A lysine on a strand near the start of the target's chain sits among acidic side chains of a designed nanobody. The target is 30S ribosomal protein S16 from Streptococcus.

Target sequence: MIKLKYLDSYKIERSLAFDNFDEFLLALSGCLTIPDNLKVVSLTYNGKEIPYDGVIGDLYRGMSGLDLAPYQD

Starting nanobody: QVQLQESGGGLVAAGGSLRLSCAASGNTSRIFMTGWYRQAPGKERELVASIDSDGETNYADSVKGRFTISRDNAKNTVYLAMASLKPEDTAVYYCAALLMRRPVEISEDESRFDYWGQGTQVTVSS

Here is the predicted structure of the unmutated complex.
Amino acid sequence: MIKLKYLDSYKIERSLAFDNFDEFLLALSGCLTIPDNLKVVSLTYNGKEIPYDGVIGDLYRGMSGLDLAPYQD
Amino acid sequence: QVQLQESGGGLVAAGGSLRLSCAASGNTSRIFMTGWYRQAPGKERELVASIDSDGETNYADSVKGRFTISRDNAKNTVYLAMASLKPEDTAVYYCAALLMRRPVEISEDESRFDYWGQGTQVTVSS
Repeated sequence: MIKLKYLDSYKIERSLAFDNFDEFLLALSGCLTIPDNLKVVSLTYNGKEIPYDGVIGDLYRGMSGLDLAPYQD
Repeated sequence: QVQLQESGGGLVAAGGSLRLSCAASGNTSRIFMTGWYRQAPGKERELVASIDSDGETNYADSVKGRFTISRDNAKNTVYLAMASLKPEDTAVYYCAALLMRRPVEISEDESRFDYWGQGTQVTVSS
């Protein structure tokens, strides 16, 4: 399970969950309706933090080459 | 198409313990989050505890350290273990389920929950 926490335009933390990494990438590629400039607060995969410092709009590029082996437990 | 049935409510003396059960049936594989809510007479319904499919929990401040939410996936049952009960815990306790979506927003807002149980009365005598 992927959990994404971000700050909305009012600086309030919002959290989304995705069933798996494939669903997460699919949503980032075109289905996610979150403004690109909003800051990512945290990203976890199966409860383990994926390091990411940036905005929603850069997530897909940041995640496309990620080695998932450290997170699959 | 999910049915929730609460059990385990009753009358208990202050300082006592109870364990509530929420048995889920039907299309239970789609449940993302299960929550316990309560409503005391003359008060708004409030979150007590929640557990998601990853096992992450959230508790109302008023019950932290006294209540424990847990899940038995084999039985499709969520439990609320209540200890050190106070008269203020007297309420009807409701079980609710939030189904998985693509994606699902993680929120304990009661308006987001898809299915609700009938409720079980908990009464704590002073």

All structures here are computed, and each change in binding reflects how a structure prediction model rates the interface, not a measurement. Numbering runs sequentially along each chain.

In the starting model, the binder's CDR2 residues Asp52, Asp54 and Glu56 form salt bridges with that lysine, Lys3. CDR1 touches target Met1 and Ala17, while CDR3 runs along the target from Arg14 to Asp19 and reaches Glu23 on a helix. Each trial alters the template, the best design so far.

What happens with D52I and D54G in CDR2?

Prediction: The variant comes out far behind the template. Both aspartates lose the charge that pairs with target Lys3, glycine has no side chain to rest against target Met1, and the model cannot place the binder reliably.

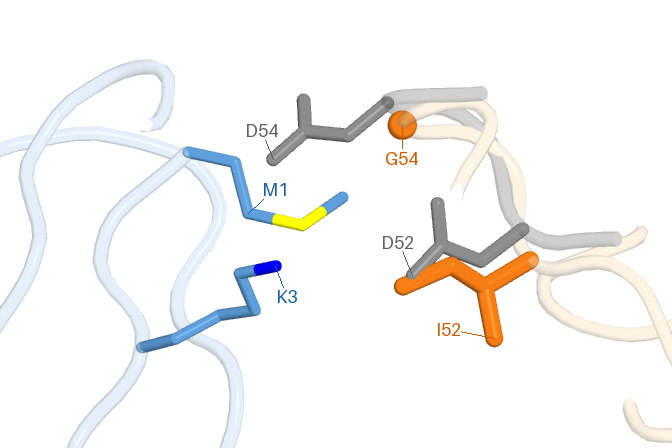
D52I and D54G are shown near target Met1 and Lys3, with old side chains gray, new ones orange and target residues blue. Dashes in these pictures mark polar contacts in a single prediction; the text follows the consensus of the predictions, so the two can differ.

How do L99R and P103I in CDR3 fare?

Prediction: Predicted binding is improved, and this becomes the template. Position 99 makes no lasting contact either way, while Ile103 keeps proline's contact with target Phe18 but not Leu16. Nearby packing shifts, binder Arg102 gains a backbone hydrogen bond to target Asp19, and binder Glu56 gains a salt bridge to target Lys5. Removing proline may let the loop settle differently, though neither substitution is tested alone.

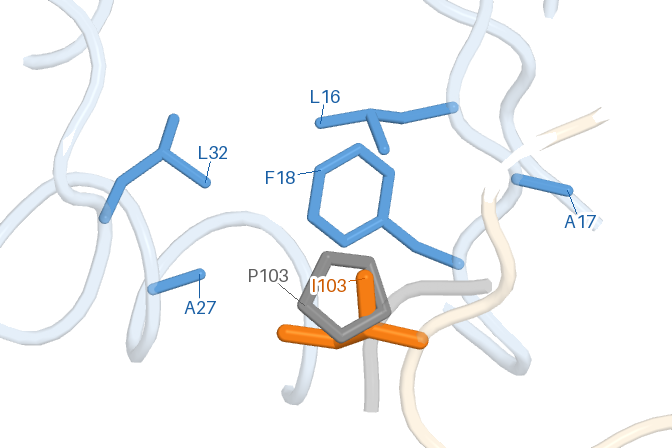
P103I is shown with target Leu16, Ala17 and Phe18.

What follows from D52K and E56G?

Prediction: This is a far poorer predicted binder, with no dependable placement. Position 52 now brings a positive charge toward target Lys3, and glycine cannot bridge to target Lys3 or Lys5. Repulsion and lost attraction may both contribute.

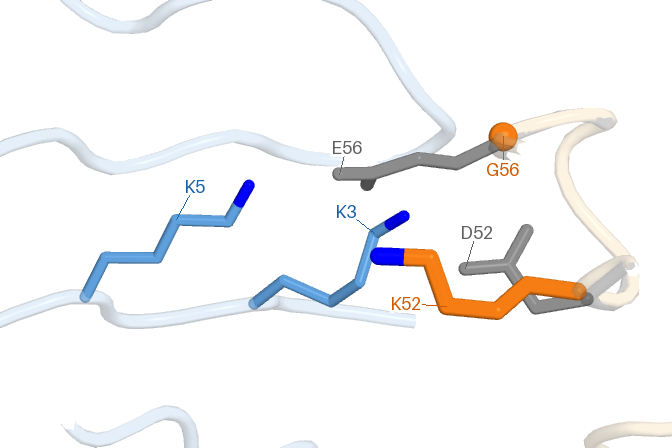
D52K and E56G are overlaid on the earlier pose beside target Lys3 and Lys5.

What about R101N with E105Q?

Prediction: Predicted binding is greatly reduced, and the docking becomes uncertain. Binder Arg101 only grazes target Asp19, whereas binder Glu105 pairs with target Arg14 and lies against Leu16. Glutamine keeps the shape without the charge, a plausible cause that cannot be separated from R101N.

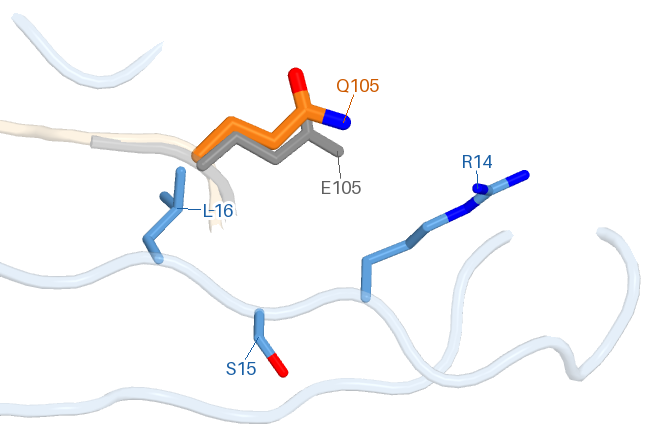
E105Q appears with target Arg14, Ser15 and Leu16.

How does the interface respond to M100L and I103F?

Prediction: The pair falls far behind. In the template, Met100 lies across target Ala17, Phe18 and Asp19, and binder Ile103 also meets Phe18. The variant has no settled position, perhaps because branched leucine or bulky phenylalanine fits poorly despite being hydrophobic.

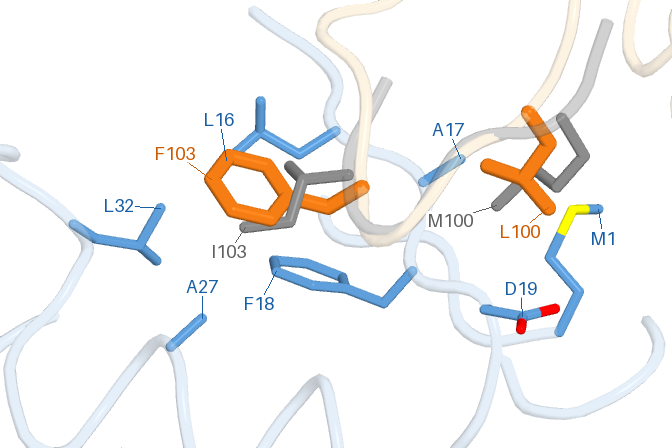
M100L and I103F are drawn with target Met1, Ala17, Phe18 and Asp19.

What does E108T do?

Prediction: Predicted binding is essentially unchanged, so the template stays. Neither glutamate nor threonine at this CDR3 position holds a contact with the target.

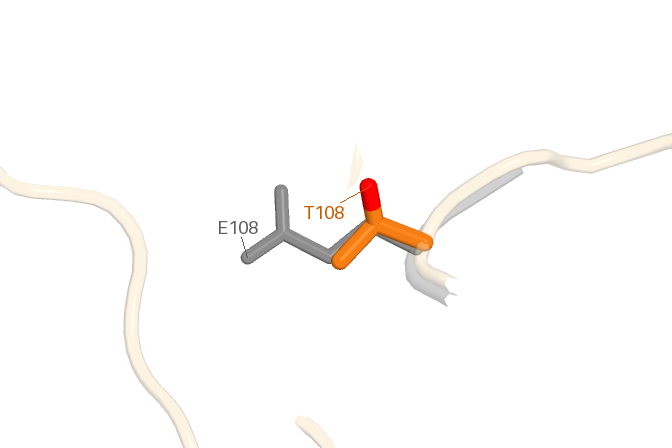
E108T is shown with no target residue close enough to draw.

What if I103L and I106L exchange isoleucines for their isomer?

Prediction: The result is a much poorer predicted binder. The template's Ile103 touches target Phe18, and its Ile106 nestles against target Lys3, Ser15 and Ala17, with a backbone hydrogen bond to Ser15. The leucines yield no trustworthy complex. Isoleucine branches nearer the backbone, which may better suit an extended segment beside a strand.

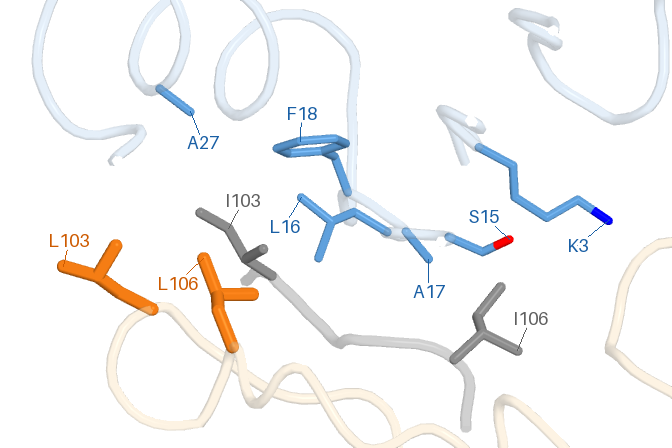
I103L and I106L are overlaid on the earlier pose near target Lys3, Ser15, Ala17 and Phe18.

Where do E56H and I106H leave the design?

Prediction: It lands far behind, without a reliable binding mode. Histidine cannot supply the negative charge that position 56 offers target Lys3 and Lys5, and its polar ring may fit badly where binder Ile106 meets target Ser15 and Ala17.

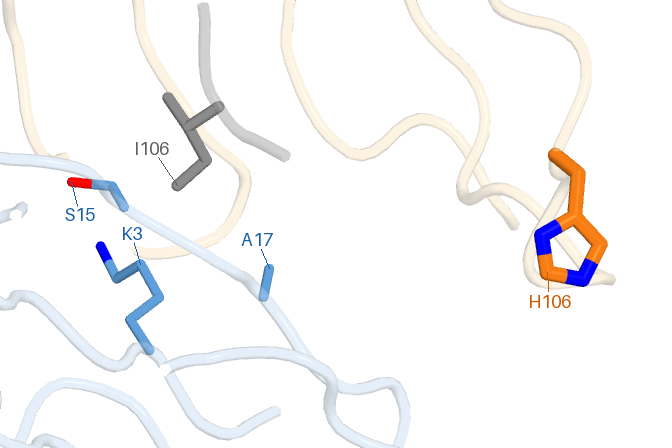
I106H is overlaid on the earlier pose beside target Lys3, Ser15 and Ala17.

What is the effect of F32L in CDR1?

Prediction: The variant comes out ahead and becomes the template. Leucine touches target Met1 and Ala17 just as phenylalanine does, while binder Asp54 loses contact with Met1. The smaller side chain may fit more easily, but the contacts do not explain the gain.

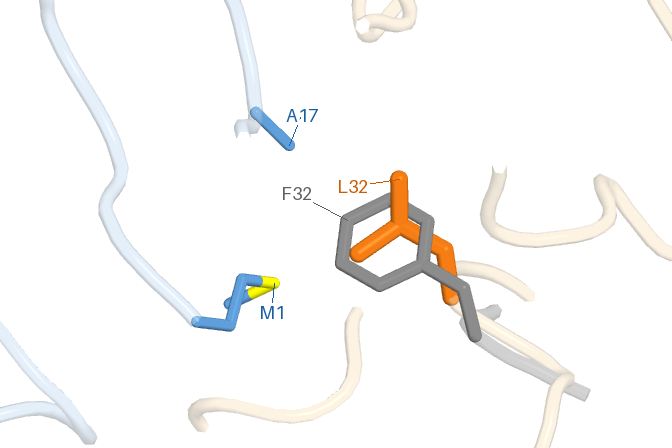
F32L is shown with target Met1 and Ala17.

How do D54F and M100F compare with the template?

Prediction: Predicted binding drops sharply, and no convincing arrangement emerges. Position 54 gives up its salt bridge to target Lys3. At 100, a rigid ring may be unable to follow target Met1, Ala17, Phe18 and Asp19 as flexible methionine does.

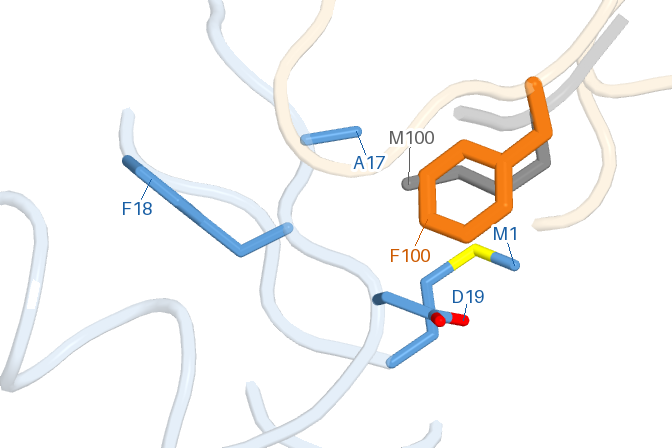
M100F appears with target Met1, Ala17, Phe18 and Asp19.

What comes of R102K and V104L?

Prediction: The variant trails by a wide margin. In the template, Arg102 forms a salt bridge with target Glu23, and the backbones of 102 and 104 hydrogen-bond to target Asp19 and Ala17. Both substitutions keep their chemical class, yet the placement turns doubtful, suggesting that side-chain shape helps support this backbone pairing.

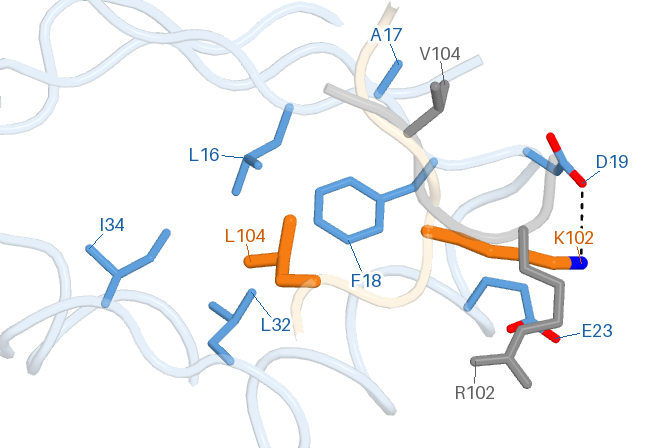
R102K and V104L are drawn with target Ala17, Asp19 and Glu23.

What does F113Q do near the end of CDR3?

Prediction: Predicted binding is greatly reduced. Binder Phe113 has no persistent contact with the target, so the contacts do not explain why the model cannot position this variant. An effect on the loop's own shape is possible.

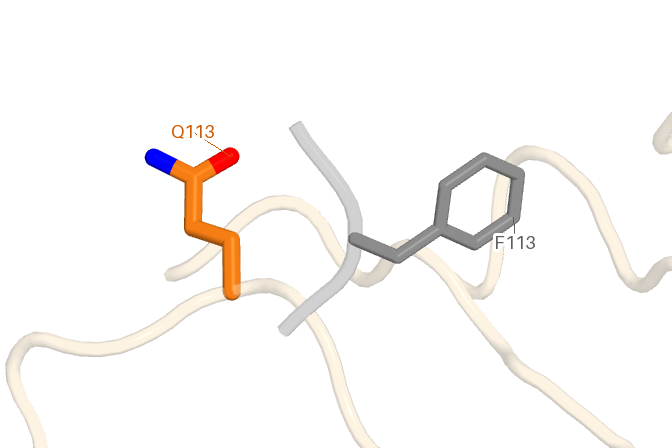
F113Q is overlaid on the earlier pose, with no target residue near enough to draw.

How about L32M with I103V?

Prediction: The variant is about level with the template and is not kept. Binder Met32 touches target Met1 but not Ala17, binder Val103 still meets target Phe18, and binder Asp54 picks up target Met1 and Gly47. These small shifts may balance out.

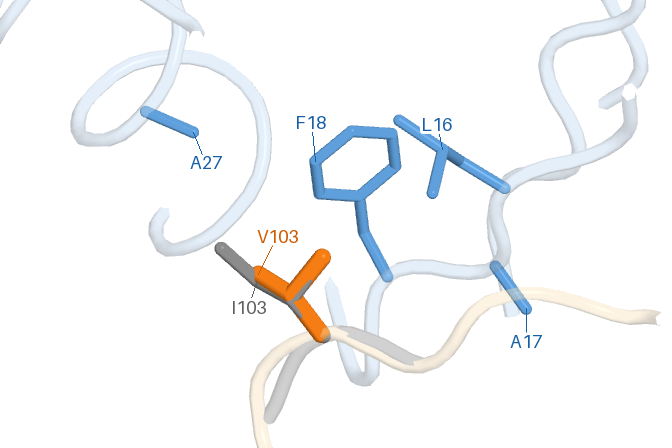
I103V is shown with target Leu16, Ala17, Phe18 and Ala27.

What happens when E108T and F113Q come together?

Prediction: This is a better predicted binder, and both substitutions enter the template. Neither position engages the target steadily, before or after. Since E108T alone is neutral and F113Q alone falls far behind, the gain appears to depend on the combination, for reasons the contacts do not reveal.

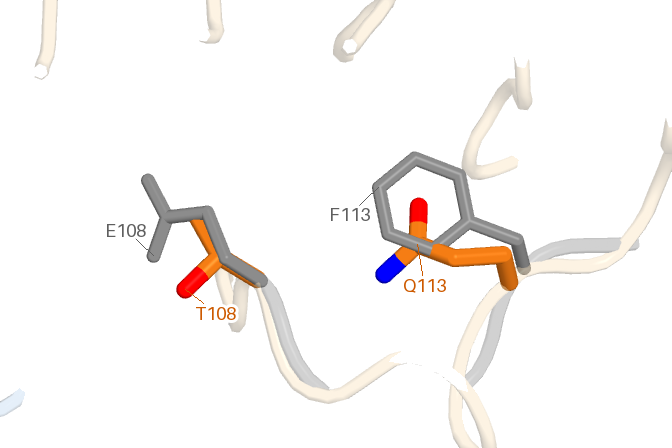
E108T and F113Q are shown with no target residue in drawing range.

How does R102F fare?

Prediction: It comes out behind the template. Phenylalanine keeps the backbone hydrogen bond to target Asp19 and the packing against target Glu23. Binder Arg102 no longer shows a salt bridge in this template, but its positive charge probably still suits those acidic neighbors better.

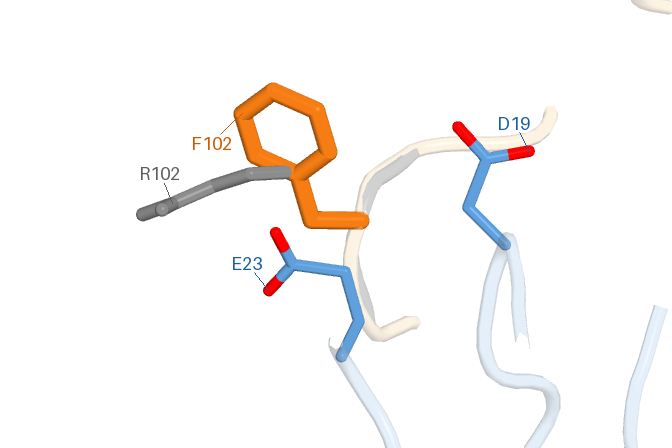
R102F appears beside target Asp19 and Glu23.

What results from D54R and E56L?

Prediction: Predicted binding is much reduced, and the complex is left uncertain. Neither new side chain can replace the salt bridges from binder Asp54 to target Lys3 or from binder Glu56 to target Lys3 and Lys5. Arginine probably adds repulsion.

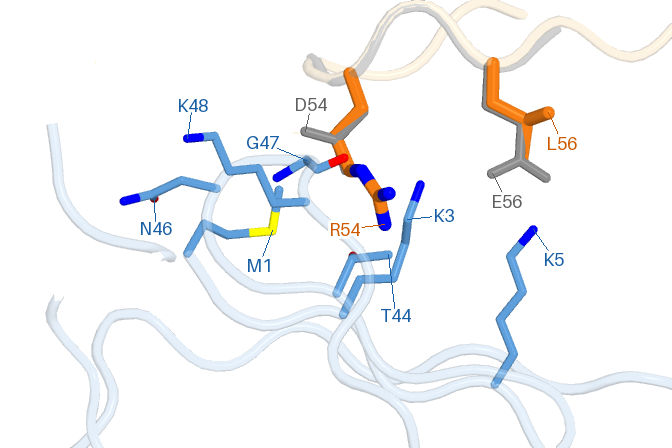
D54R and E56L are overlaid on the earlier pose near target Met1, Lys3, Lys5 and Gly47.

What do I103M and T108V change?

Prediction: Predicted binding holds about steady, and the template stays. Methionine takes over isoleucine's contact with target Phe18, and binder position 108 still has no regular partner on the target.

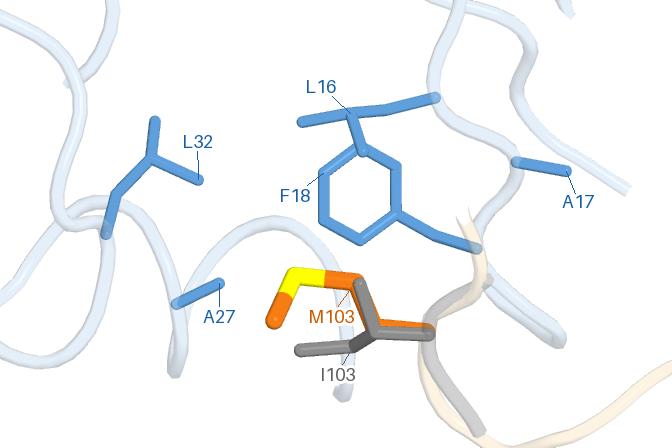
I103M is drawn with target Leu16, Ala17 and Phe18.

The best design overall carries F32L, L99R, P103I, E108T and F113Q. It is a far better predicted binder than the start, and its interface is modelled with confidence.

Final sequence: QVQLQESGGGLVAAGGSLRLSCAASGNTSRILMTGWYRQAPGKERELVASIDSDGETNYADSVKGRFTISRDNAKNTVYLAMASLKPEDTAVYYCAALRMRRIVEISTDESRQDYWGQGTQVTVSS

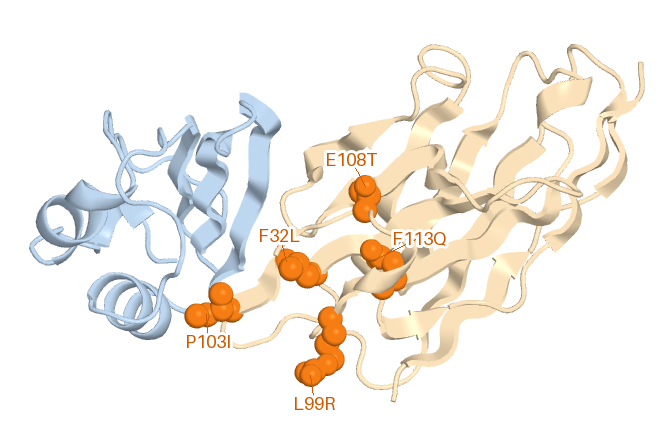
The final complex shows the target in pale blue, the binder in pale orange and the side chains that differ from the start as orange spheres.

For this target, the predictions favor acidic side chains at binder positions 52, 54 and 56, facing target Lys3 and, for 56, Lys5. They also favor a CDR3 whose backbone at 102, 104 and 106 pairs with target Asp19, Ala17 and Ser15. The preferred loop carries flexible Met100, beta-branched Val104 and Ile106, positive Arg102 near target Glu23, and negative Glu105 opposite target Arg14. Medium-sized hydrophobic residues suit binder positions 32 and 103, with leucine preferred to phenylalanine at 32 and valine or methionine tolerated in place of isoleucine at 103.

The predictions argue against removing or reversing CDR2's negative charge, placing rings at 100, 102, 103 or 106, assuming leucine can stand in for other hydrophobic CDR3 residues, and using F113Q without E108T. Most of these preferences come from paired substitutions, so the share of any single position remains an inference.